How does a small protein grip a surface where oily side chains, which favor burial, lie among charged ones, which give up water reluctantly? That is the problem posed by this site on the sporulation inhibitor of replication protein SirA, from Alkalibacillus.

Target sequence: MYQYSLYFVKPDYVNDFYYKVDVLYRFLKQCHDNILDEQLISTVLDQPSFMHFIQAWAYYDQSHQYLAQLDQQKVVLHKGQEQIVVTGNDEAINVYTQSFSQLEHVLFPWLKQWNPRTFIVNYDTLECGWILPLTNRAFDITI

Starting minibinder, 80 residues: QIEEIIDYLSGDFRFKIKDDTENENSDILYILENIVKKNMPTKEAKRVYKKIKEYLYNNPSGKDEQKELINEVIKLIREQ

Folding the sequences together gives this model.
């Protein structure tokens, strides 16, 4: 399974990092590796509530497509042969999927509406990005 | 470069990071600069920003010095 970390950047800092994805990645990598002070992390990131995240997602997905095993820190979702594991800590929601396509189809439609300031990282593949597309401001800067 | 620009324009949620460790101090300066500007009055922010720049100029590769700088900035923010 592949691990995707979801970070929720505070509104005041989104524009500072939107075009500096590599800088934000390296900052989050230091947080992930427990190098940075927790208070610096909380200055830039909203701290997720795992239970609030799961409850909000469950409210959106009323189709009952998944069999869920829930505890305080972990949810296991089943859909046929597919499995998704979701965990949380003070900095991030961690999603374990069989592919990025699975993450994109299952989670992104809801997540784009629920928190448009989500930054997604895979530390094993060095892949990252924002949940929402760039605005016209990005276009004006590069041309 | 062109691939990177296309990624930004398309609203990319899959950006490939190149393994580049040479500019970690410039990353920290950028982050601290933005934090200081947002959490301090302009006069105090300019003073702290100048101090950060002087420190990084004198200590371009020091990881222990980097941690000390981060802690000092956090302390100044809390004093506001």
């Amino acid at each position: 399974m592949y691990q995707y970390s979801l970070y929720f950047v505070k509104p005041d800092y989104v524009n500072d990092f939107y075009y500096k994805v590599d800088v934000l990645y390296r900052f989050l990598k230091q947080c992930h590796d427990n190098i940075l002070d927790e208070q610096l992390i909380s200055t830039v990131l909203d701290q997720p509530s795992f239970m609030h995240f799961i409850q909000a997602w469950a409210y959106y997905d009323q189709s009952h497509q998944y069999l869920a095993q829930l505890d305080q820190q972990k949810v296991v979702l089943h859909k046929g042969q597919e499995q998704i594991v979701v965990t949380g800590n003070d900095e991030a929601i961690n999603v374990y999927t069989q592919s990025f396509s699975q993450l994109e189809h299952v989670l992104f439609p809801w997540l784009k509406q629920w928190n448009p300031r989500t930054f997604i990282v895979n530390y094993d593949t060095l892949e990252c990005g924002w949940i929402l597309p760039l605005t016209n401001r990005a276009f004006d800067i590069t041309i | 470069q062109i691939e990177e620009i296309i990624d930004y324009l398309s609203g990319d949620f899959r950006f490939k990071i190149k393994d580049d460790t040479e500019n970690e101090n410039s990353d920290i300066l950028y982050i601290l600069e933005n934090i200081v500007k947002k959490n301090m009055p302009t006069k105090e922010a300019k003073r702290v920003y100048k101090k950060i720049k002087e420190y990084l100029y004198n200590n371009p590769s020091g990881k222990d010095e980097q941690k000390e700088l981060i802690n000092e900035v956090i302390k100044l923010i809390r004093e506001q």

Every structure and outcome here is a model's prediction, untested at the bench. At the start, the binder's second strand pairs with the target's backbone at Leu126 and Cys128, its first helix lies across target Phe17, Val23 and Phe27, and its third helix reaches target Gln39 and Leu40. Each step makes substitutions in the parent, the best binder so far.

Q: With Arg14 to Tyr, Ile70 to Val and Arg78 to Gln, does the binder hold on more tightly?

A: Seemingly not; its predicted grip stays similar, and the parent stands. On the second strand, Tyr14 trades a salt bridge with target Glu127 for packing against Glu127 and Cys128, while staying on Phe100. In the third helix, Val70 rests on target Leu40 and Gln78 preserves the hydrogen bond to Gln39. Gains and losses may cancel.

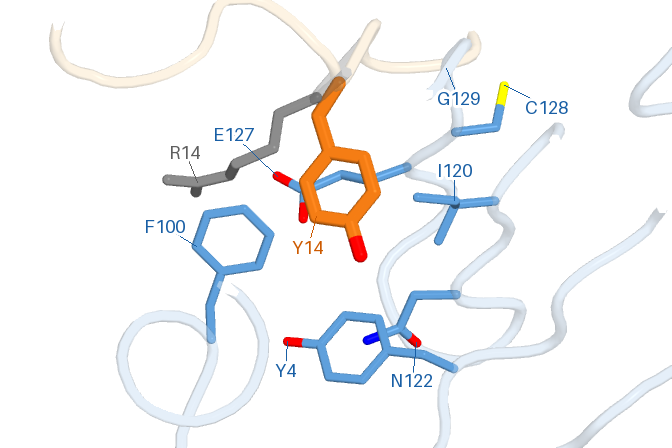
Arg14 to Tyr near target Phe100, Glu127 and Cys128, with the old side chain gray, the new one orange and target residues blue. Dashes in these pictures mark polar contacts in a single prediction; some don't hold up in repeat predictions, and the text doesn't count them.

Q: Are Phe15 to Val, Ile17 to Phe and Leu32 to Ser an improvement or a regression?

A: A predicted regression, with no reliable placement of the binder. In the parent, Phe15 and Ile17 make the backbone pairing and cover target Val21 and Tyr25 respectively, whereas Leu32 only grazes Leu40. Shrinking one strand side chain while enlarging the other plausibly spoils the fit.

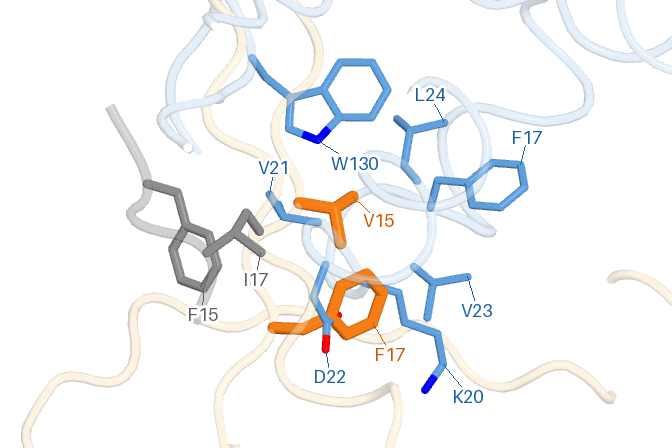
Ile17 to Phe and Phe15 to Val, laid onto the parent's pose, near target Val21, Asp22 and Trp130.

Q: Does binding survive Arg14 to Ile, Ile31 to Glu and Ile35 to Arg intact?

A: No, predicted binding weakens, and the pose is uncertain. On the parent's first helix, Ile31 touches target Phe17, Val23 and Phe27, and Ile35 touches Tyr13, Leu40, Thr43 and Val44. Burying charges on such a greasy surface is probably costly, and Ile14 cannot form the bridge to target Glu127.

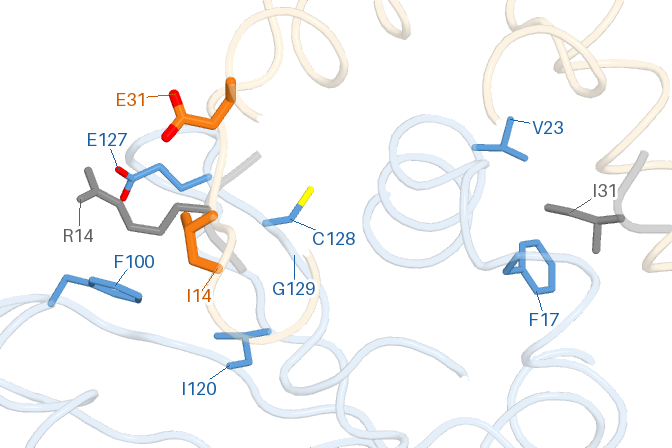
Arg14 to Ile and Ile31 to Glu, with target Phe17, Val23, Phe100 and Glu127.

Q: Do Arg14 to Phe, Asp20 to Ser and Tyr30 to Met tighten the hold?

A: Seemingly not; the computed grip is similar, though the pose is doubtful, and the parent stays. The variant gives up Arg14's charge, the loop residue Asp20 that skims target Arg26, and the Tyr30 hydroxyl that bonds to the backbone of target Asp16. We cannot say what replaces them.

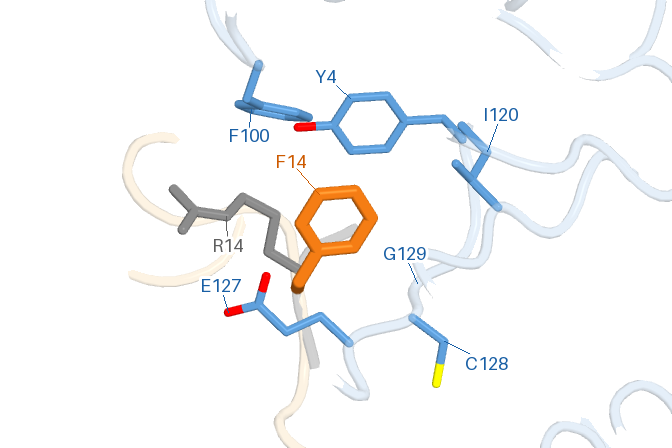
Arg14 to Phe beside target Tyr4, Phe100 and Glu127.

Q: For binding, are Tyr8 to Ile, Phe13 to Leu and Arg78 to Asn a gain or a loss?

A: Neither; the variant is predicted to perform on par and is set aside. Ile8, on the first strand, loses target Tyr19, and the short Asn78 no longer hydrogen-bonds to Gln39. Leu13 stays on target Phe100 and exchanges Gly129 for Ile120 and Cys128, suggesting that this strand position can do without a ring.

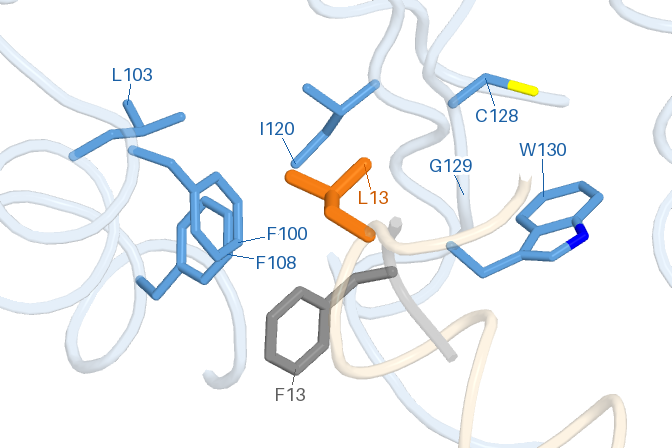
Phe13 to Leu among target Phe100, Ile120 and Cys128.

Q: Does binding come through Phe13 to His, Ile35 to Phe and Lys67 to Leu unharmed?

A: No, it is expected to weaken, and no dependable pose emerges. The parent's Ile35 sits among target Tyr13, Leu40, Thr43 and Val44, where a rigid ring may not fit. His13 is more polar than the ring that met target Phe100, and Lys67 had little contact to lose. The cause remains open.

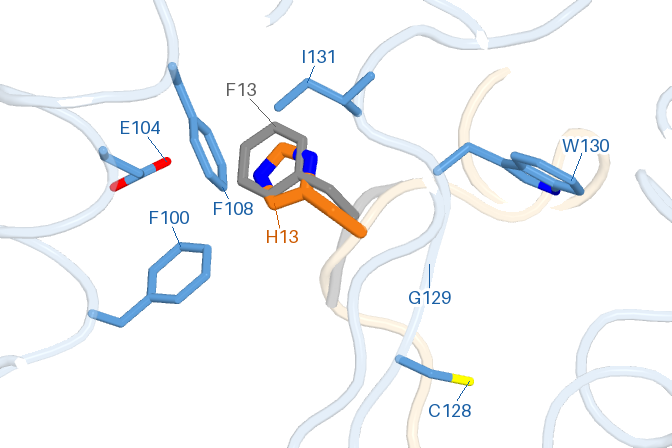
Phe13 to His near target Phe100, Glu104 and Gly129.

Q: Does the variant with Lys16 to Arg, Glu24 to Phe and Ile74 to Phe grip more tightly?

A: Seemingly yes, by a large predicted margin, and it becomes the parent. Phe74 lies over target Gln39, Leu40 and Thr43, where isoleucine met Asp37, Gln39 and Leu40. The pose shifts: binder Ile31 gains target Leu40, Ile70 gains Asp37 and Asn71 hydrogen-bonds to Gln39, while Tyr30 leaves Phe17 and Ile35 leaves Leu40 and Val44. Arg16 loses the lysine's bridge to target Glu127, and Phe24 merely brushes Gln30. The broad ring at 74 is thus the likeliest contributor, although it is not isolated.

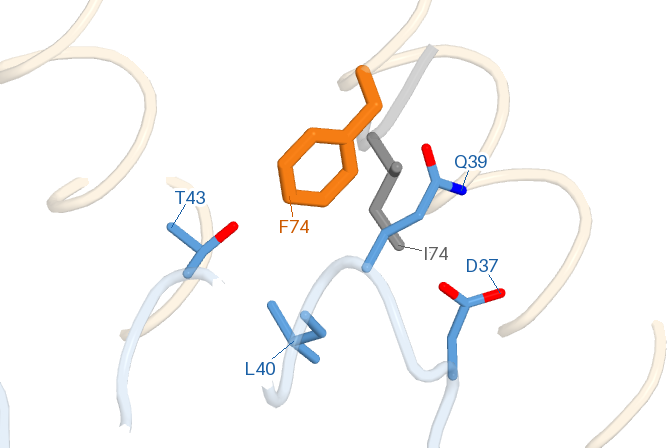
Ile74 to Phe against target Asp37, Gln39, Leu40 and Thr43.

Q: Do Ile6 to Thr, Asn23 to His and Ile70 to Ala mark an advance or a setback?

A: A setback in predicted binding. Position 6 makes no lasting contact either way, and His23, in a loop, settles against target Arg26. Ala70 keeps target Leu40 but loses Asp37, and as the pose moves, binder Asn71 and Arg78 lose their hydrogen bonds to Gln39. Since valine was tolerated earlier, alanine may be too small to brace the third helix.

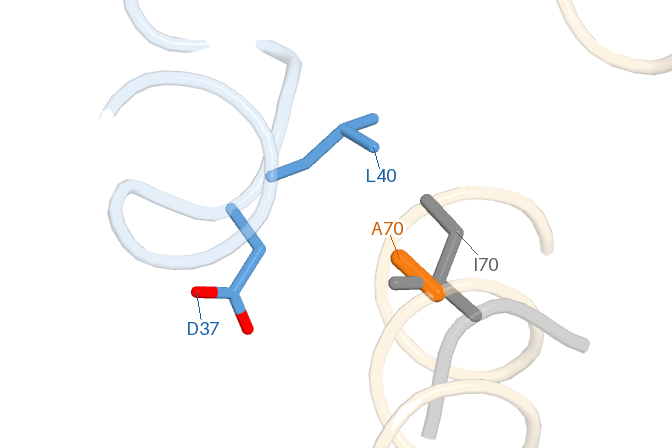
Ile70 to Ala beside target Asp37 and Leu40.

Q: Is binding preserved through Ile5 to Phe, Asp12 to Ile and Phe74 to His?

A: No, the model has it weakening sharply. Ile12 removes a like charge near target Glu104 and meets Phe108 and Ile131, which looks helpful, and Phe5 makes no persistent contact. But His74 retains only target Gln39, losing Leu40 and Thr43, and the neighboring hydrogen bonds to Gln39 disappear. Loosening of the third helix probably outweighs any gain on the strand.

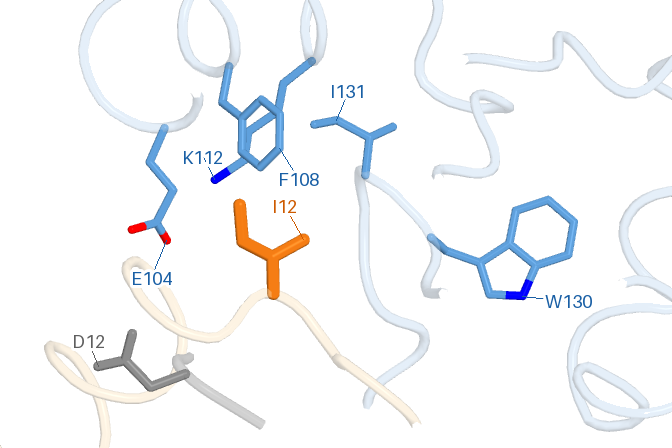
Asp12 to Ile, with the parent laid onto the new pose, near target Glu104, Phe108 and Ile131.

Q: Do Leu9 to Lys, Ile17 to Val and Lys67 to Asn give a firmer hold?

A: Seemingly yes; predicted binding improves, and this is the new parent. Val17 keeps target Tyr25 and the backbone bond to Leu126, exchanging contact with Asp22 and Cys128 for Leu126. A compact, branched residue suits a strand, and may fit where phenylalanine did not. Lys9 only skims target Glu104, and Asn67 the loop from Ile35 to Asp37. The contacts do not clearly explain the gain.

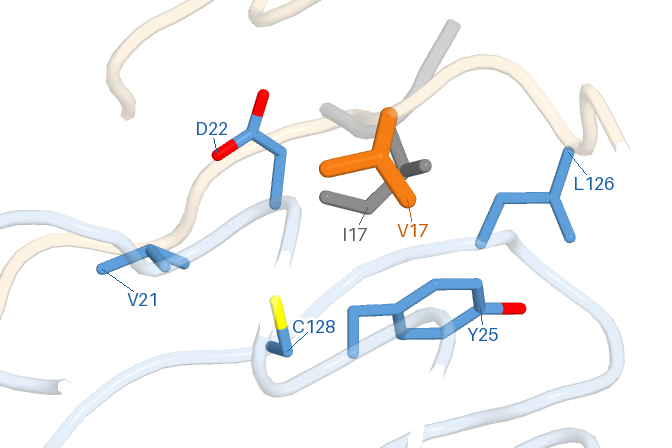
Ile17 to Val near target Asp22, Tyr25, Leu126 and Cys128.

Q: Are Phe15 to Leu, Tyr30 to Glu and Phe74 to Gln an improvement or a regression?

A: A large regression, as modelled. Leu15 keeps the strand pairing and target Val21 but loses Leu134. Glu30 forms a salt bridge with target Lys20 at the expense of the contacts with Asp16. Gln74 bonds to the backbone of target Asp37 and still touches Leu40, but leaves Gln39 and Thr43, and binder Ile70 loses its contacts too. New polar bonds apparently cannot repay the removal of these rings.

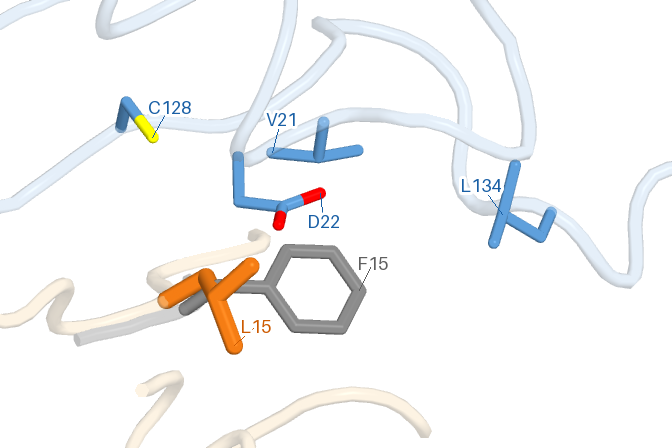
Phe15 to Leu with target Val21, Cys128 and Leu134.

Q: Does binding withstand Arg16 to Tyr, Asn34 to Arg and Phe74 to His?

A: No, it is predicted to weaken. Tyr16 leans on target Glu127, where this parent's arginine forms a salt bridge, while Arg34 on the first helix gains a bridge to Asp16. His74 touches target Gln39 and Leu40 and hydrogen-bonds to Thr43, yet binder Ile70 loses Asp37 and Arg78 its bond to Gln39. Again, a polar ring seems a poor stand-in for phenylalanine.

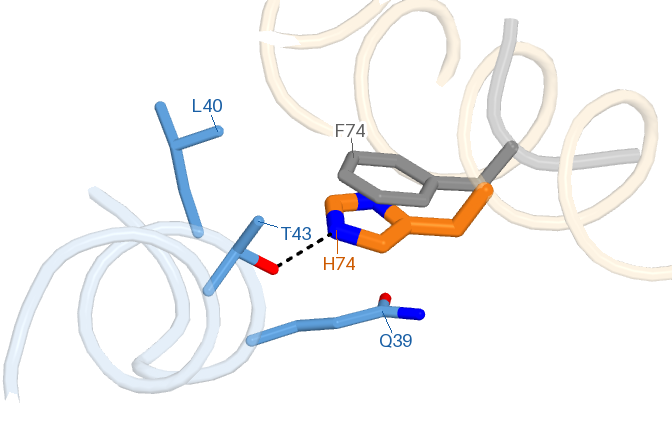
Phe74 to His beside target Gln39, Leu40 and Thr43.

Q: With Tyr8 to Val, Phe24 to Trp and Asn67 to Asp, is the grip any stronger?

A: Seemingly not; it computes as similar, so the parent remains. Position 8 makes no stable contact before or after. Trp24, on the first helix, keeps target Gln30 and extends to Leu36, but Asp67 brings a negative charge close to target Asp37. Extra surface and repulsion may offset each other.

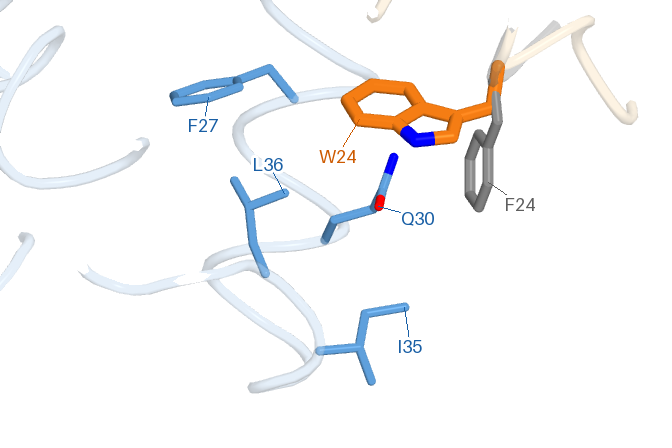
Phe24 to Trp near target Phe27, Gln30 and Leu36.

Q: Do Phe13 to Gln, Tyr30 to Phe and Asn71 to Lys help or hurt?

A: They help predicted binding, and the variant becomes the parent. Phe13 only grazed target Cys128 and Gly129, whereas Gln13 meets Pro133 and hydrogen-bonds to the backbone of Leu134. Phe30 gives up the hydroxyl's bond but adds target Phe17 and Val23 to Asp16 and Lys20, as suits a less polar ring. Lys71 loses the hydrogen bonds to target Asp37 and Gln39 and rests against Asp37. The credit cannot be divided among them.

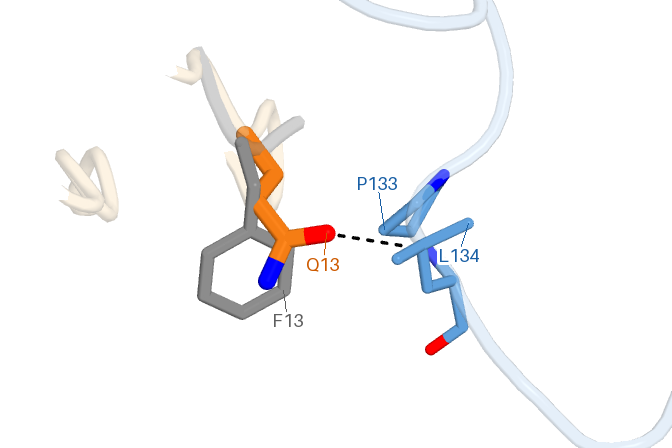
Phe13 to Gln beside target Pro133 and Leu134.

Q: Does binding survive Ile2 to Gly, Phe30 to Trp and Lys37 to Arg intact?

A: No, the computed binding weakens. Trp30 touches the same target residues as phenylalanine, and Arg37 hardly reaches target Asp16. Gly2, near the binder's amino terminus, abandons target Val21 and Asp22. Along the strand, binder Asp12 loses Glu104 and Phe108, and Gln13 its bond to Leu134. These losses may matter more than the larger ring.

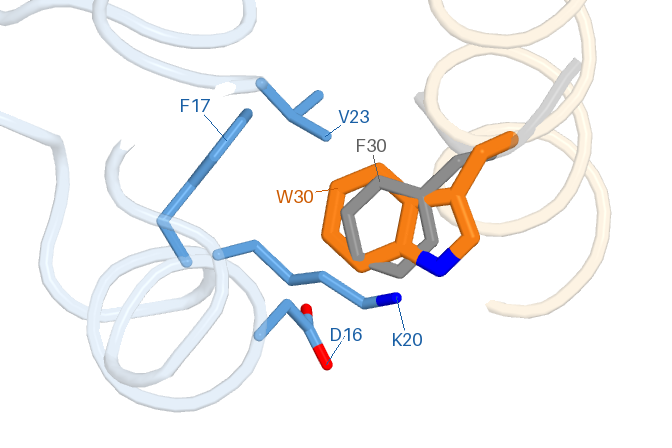
Phe30 to Trp among target Asp16, Phe17, Lys20 and Val23.

Q: Do Gln1 to His, Phe24 to Asn and Asn39 to Trp make the binder cling more tightly?

A: Seemingly not; its predicted grip loosens, and the parent is kept. His1 loses the backbone hydrogen bond to target Asp22. Phe24 covered target Phe27 and Gln30, but Asn24 scarcely reaches Gln30. Trp39 gains a hydrogen bond to target Tyr13, apparently too little to compensate.

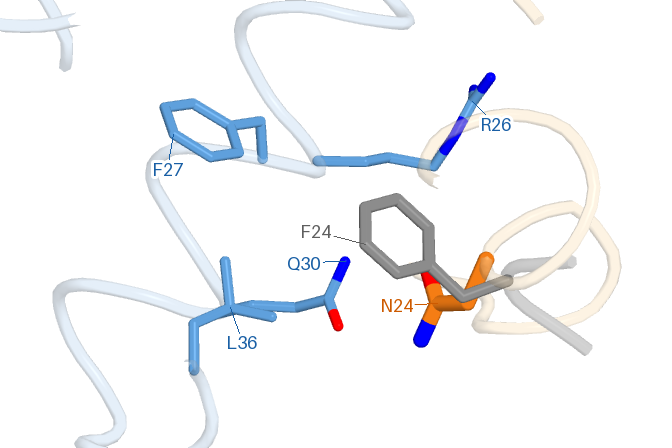
Phe24 to Asn near target Phe27 and Gln30.

The best design overall is therefore that parent, predicted to bind far better than the start, with a confidently modelled interface. It carries Lys9, Gln13, Arg16, Val17, Phe24, Phe30, Asn67, Lys71 and Phe74.

Final sequence: QIEEIIDYKSGDQRFRVKDDTENFNSDILFILENIVKKNMPTKEAKRVYKKIKEYLYNNPSGKDEQNELIKEVFKLIREQ

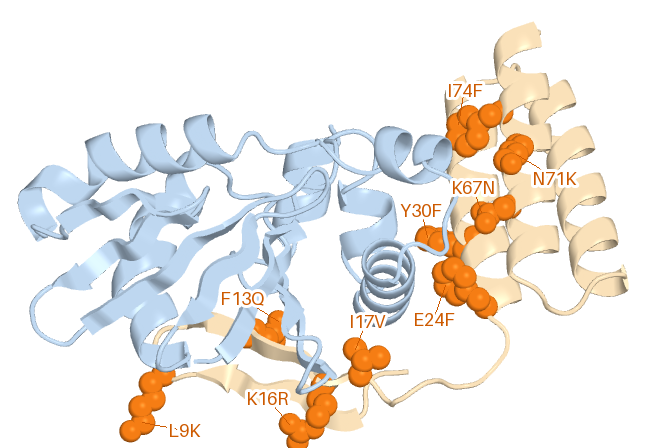
The final complex, with the target pale blue, the binder pale orange and side chains that differ from the start as orange spheres.

So what does this target want? Because substitutions came in groups, each preference is an inference. The predictions favor a binder strand paired with target Leu126 and Cys128, carrying phenylalanine at 15 over Val21 and Leu134 and a compact branched residue at 17 against Tyr25. Glutamine at 13 can reach the target's backbone, and arginine at 16 complements Glu127.

On the first helix, they favor an aromatic at 24 over target Phe27 and Gln30, phenylalanine at 30 against Phe17 and Val23, and isoleucines at 31 and 35. On the third, they favor a branched hydrophobic residue at 70 and phenylalanine at 74, covering target Leu40. They disfavor charge at binder positions 30, 31 and 35, extra bulk at 17 and 35, smaller residues at 15, alanine at 70 and, most consistently, polar replacements at 74, even those that make a hydrogen bond.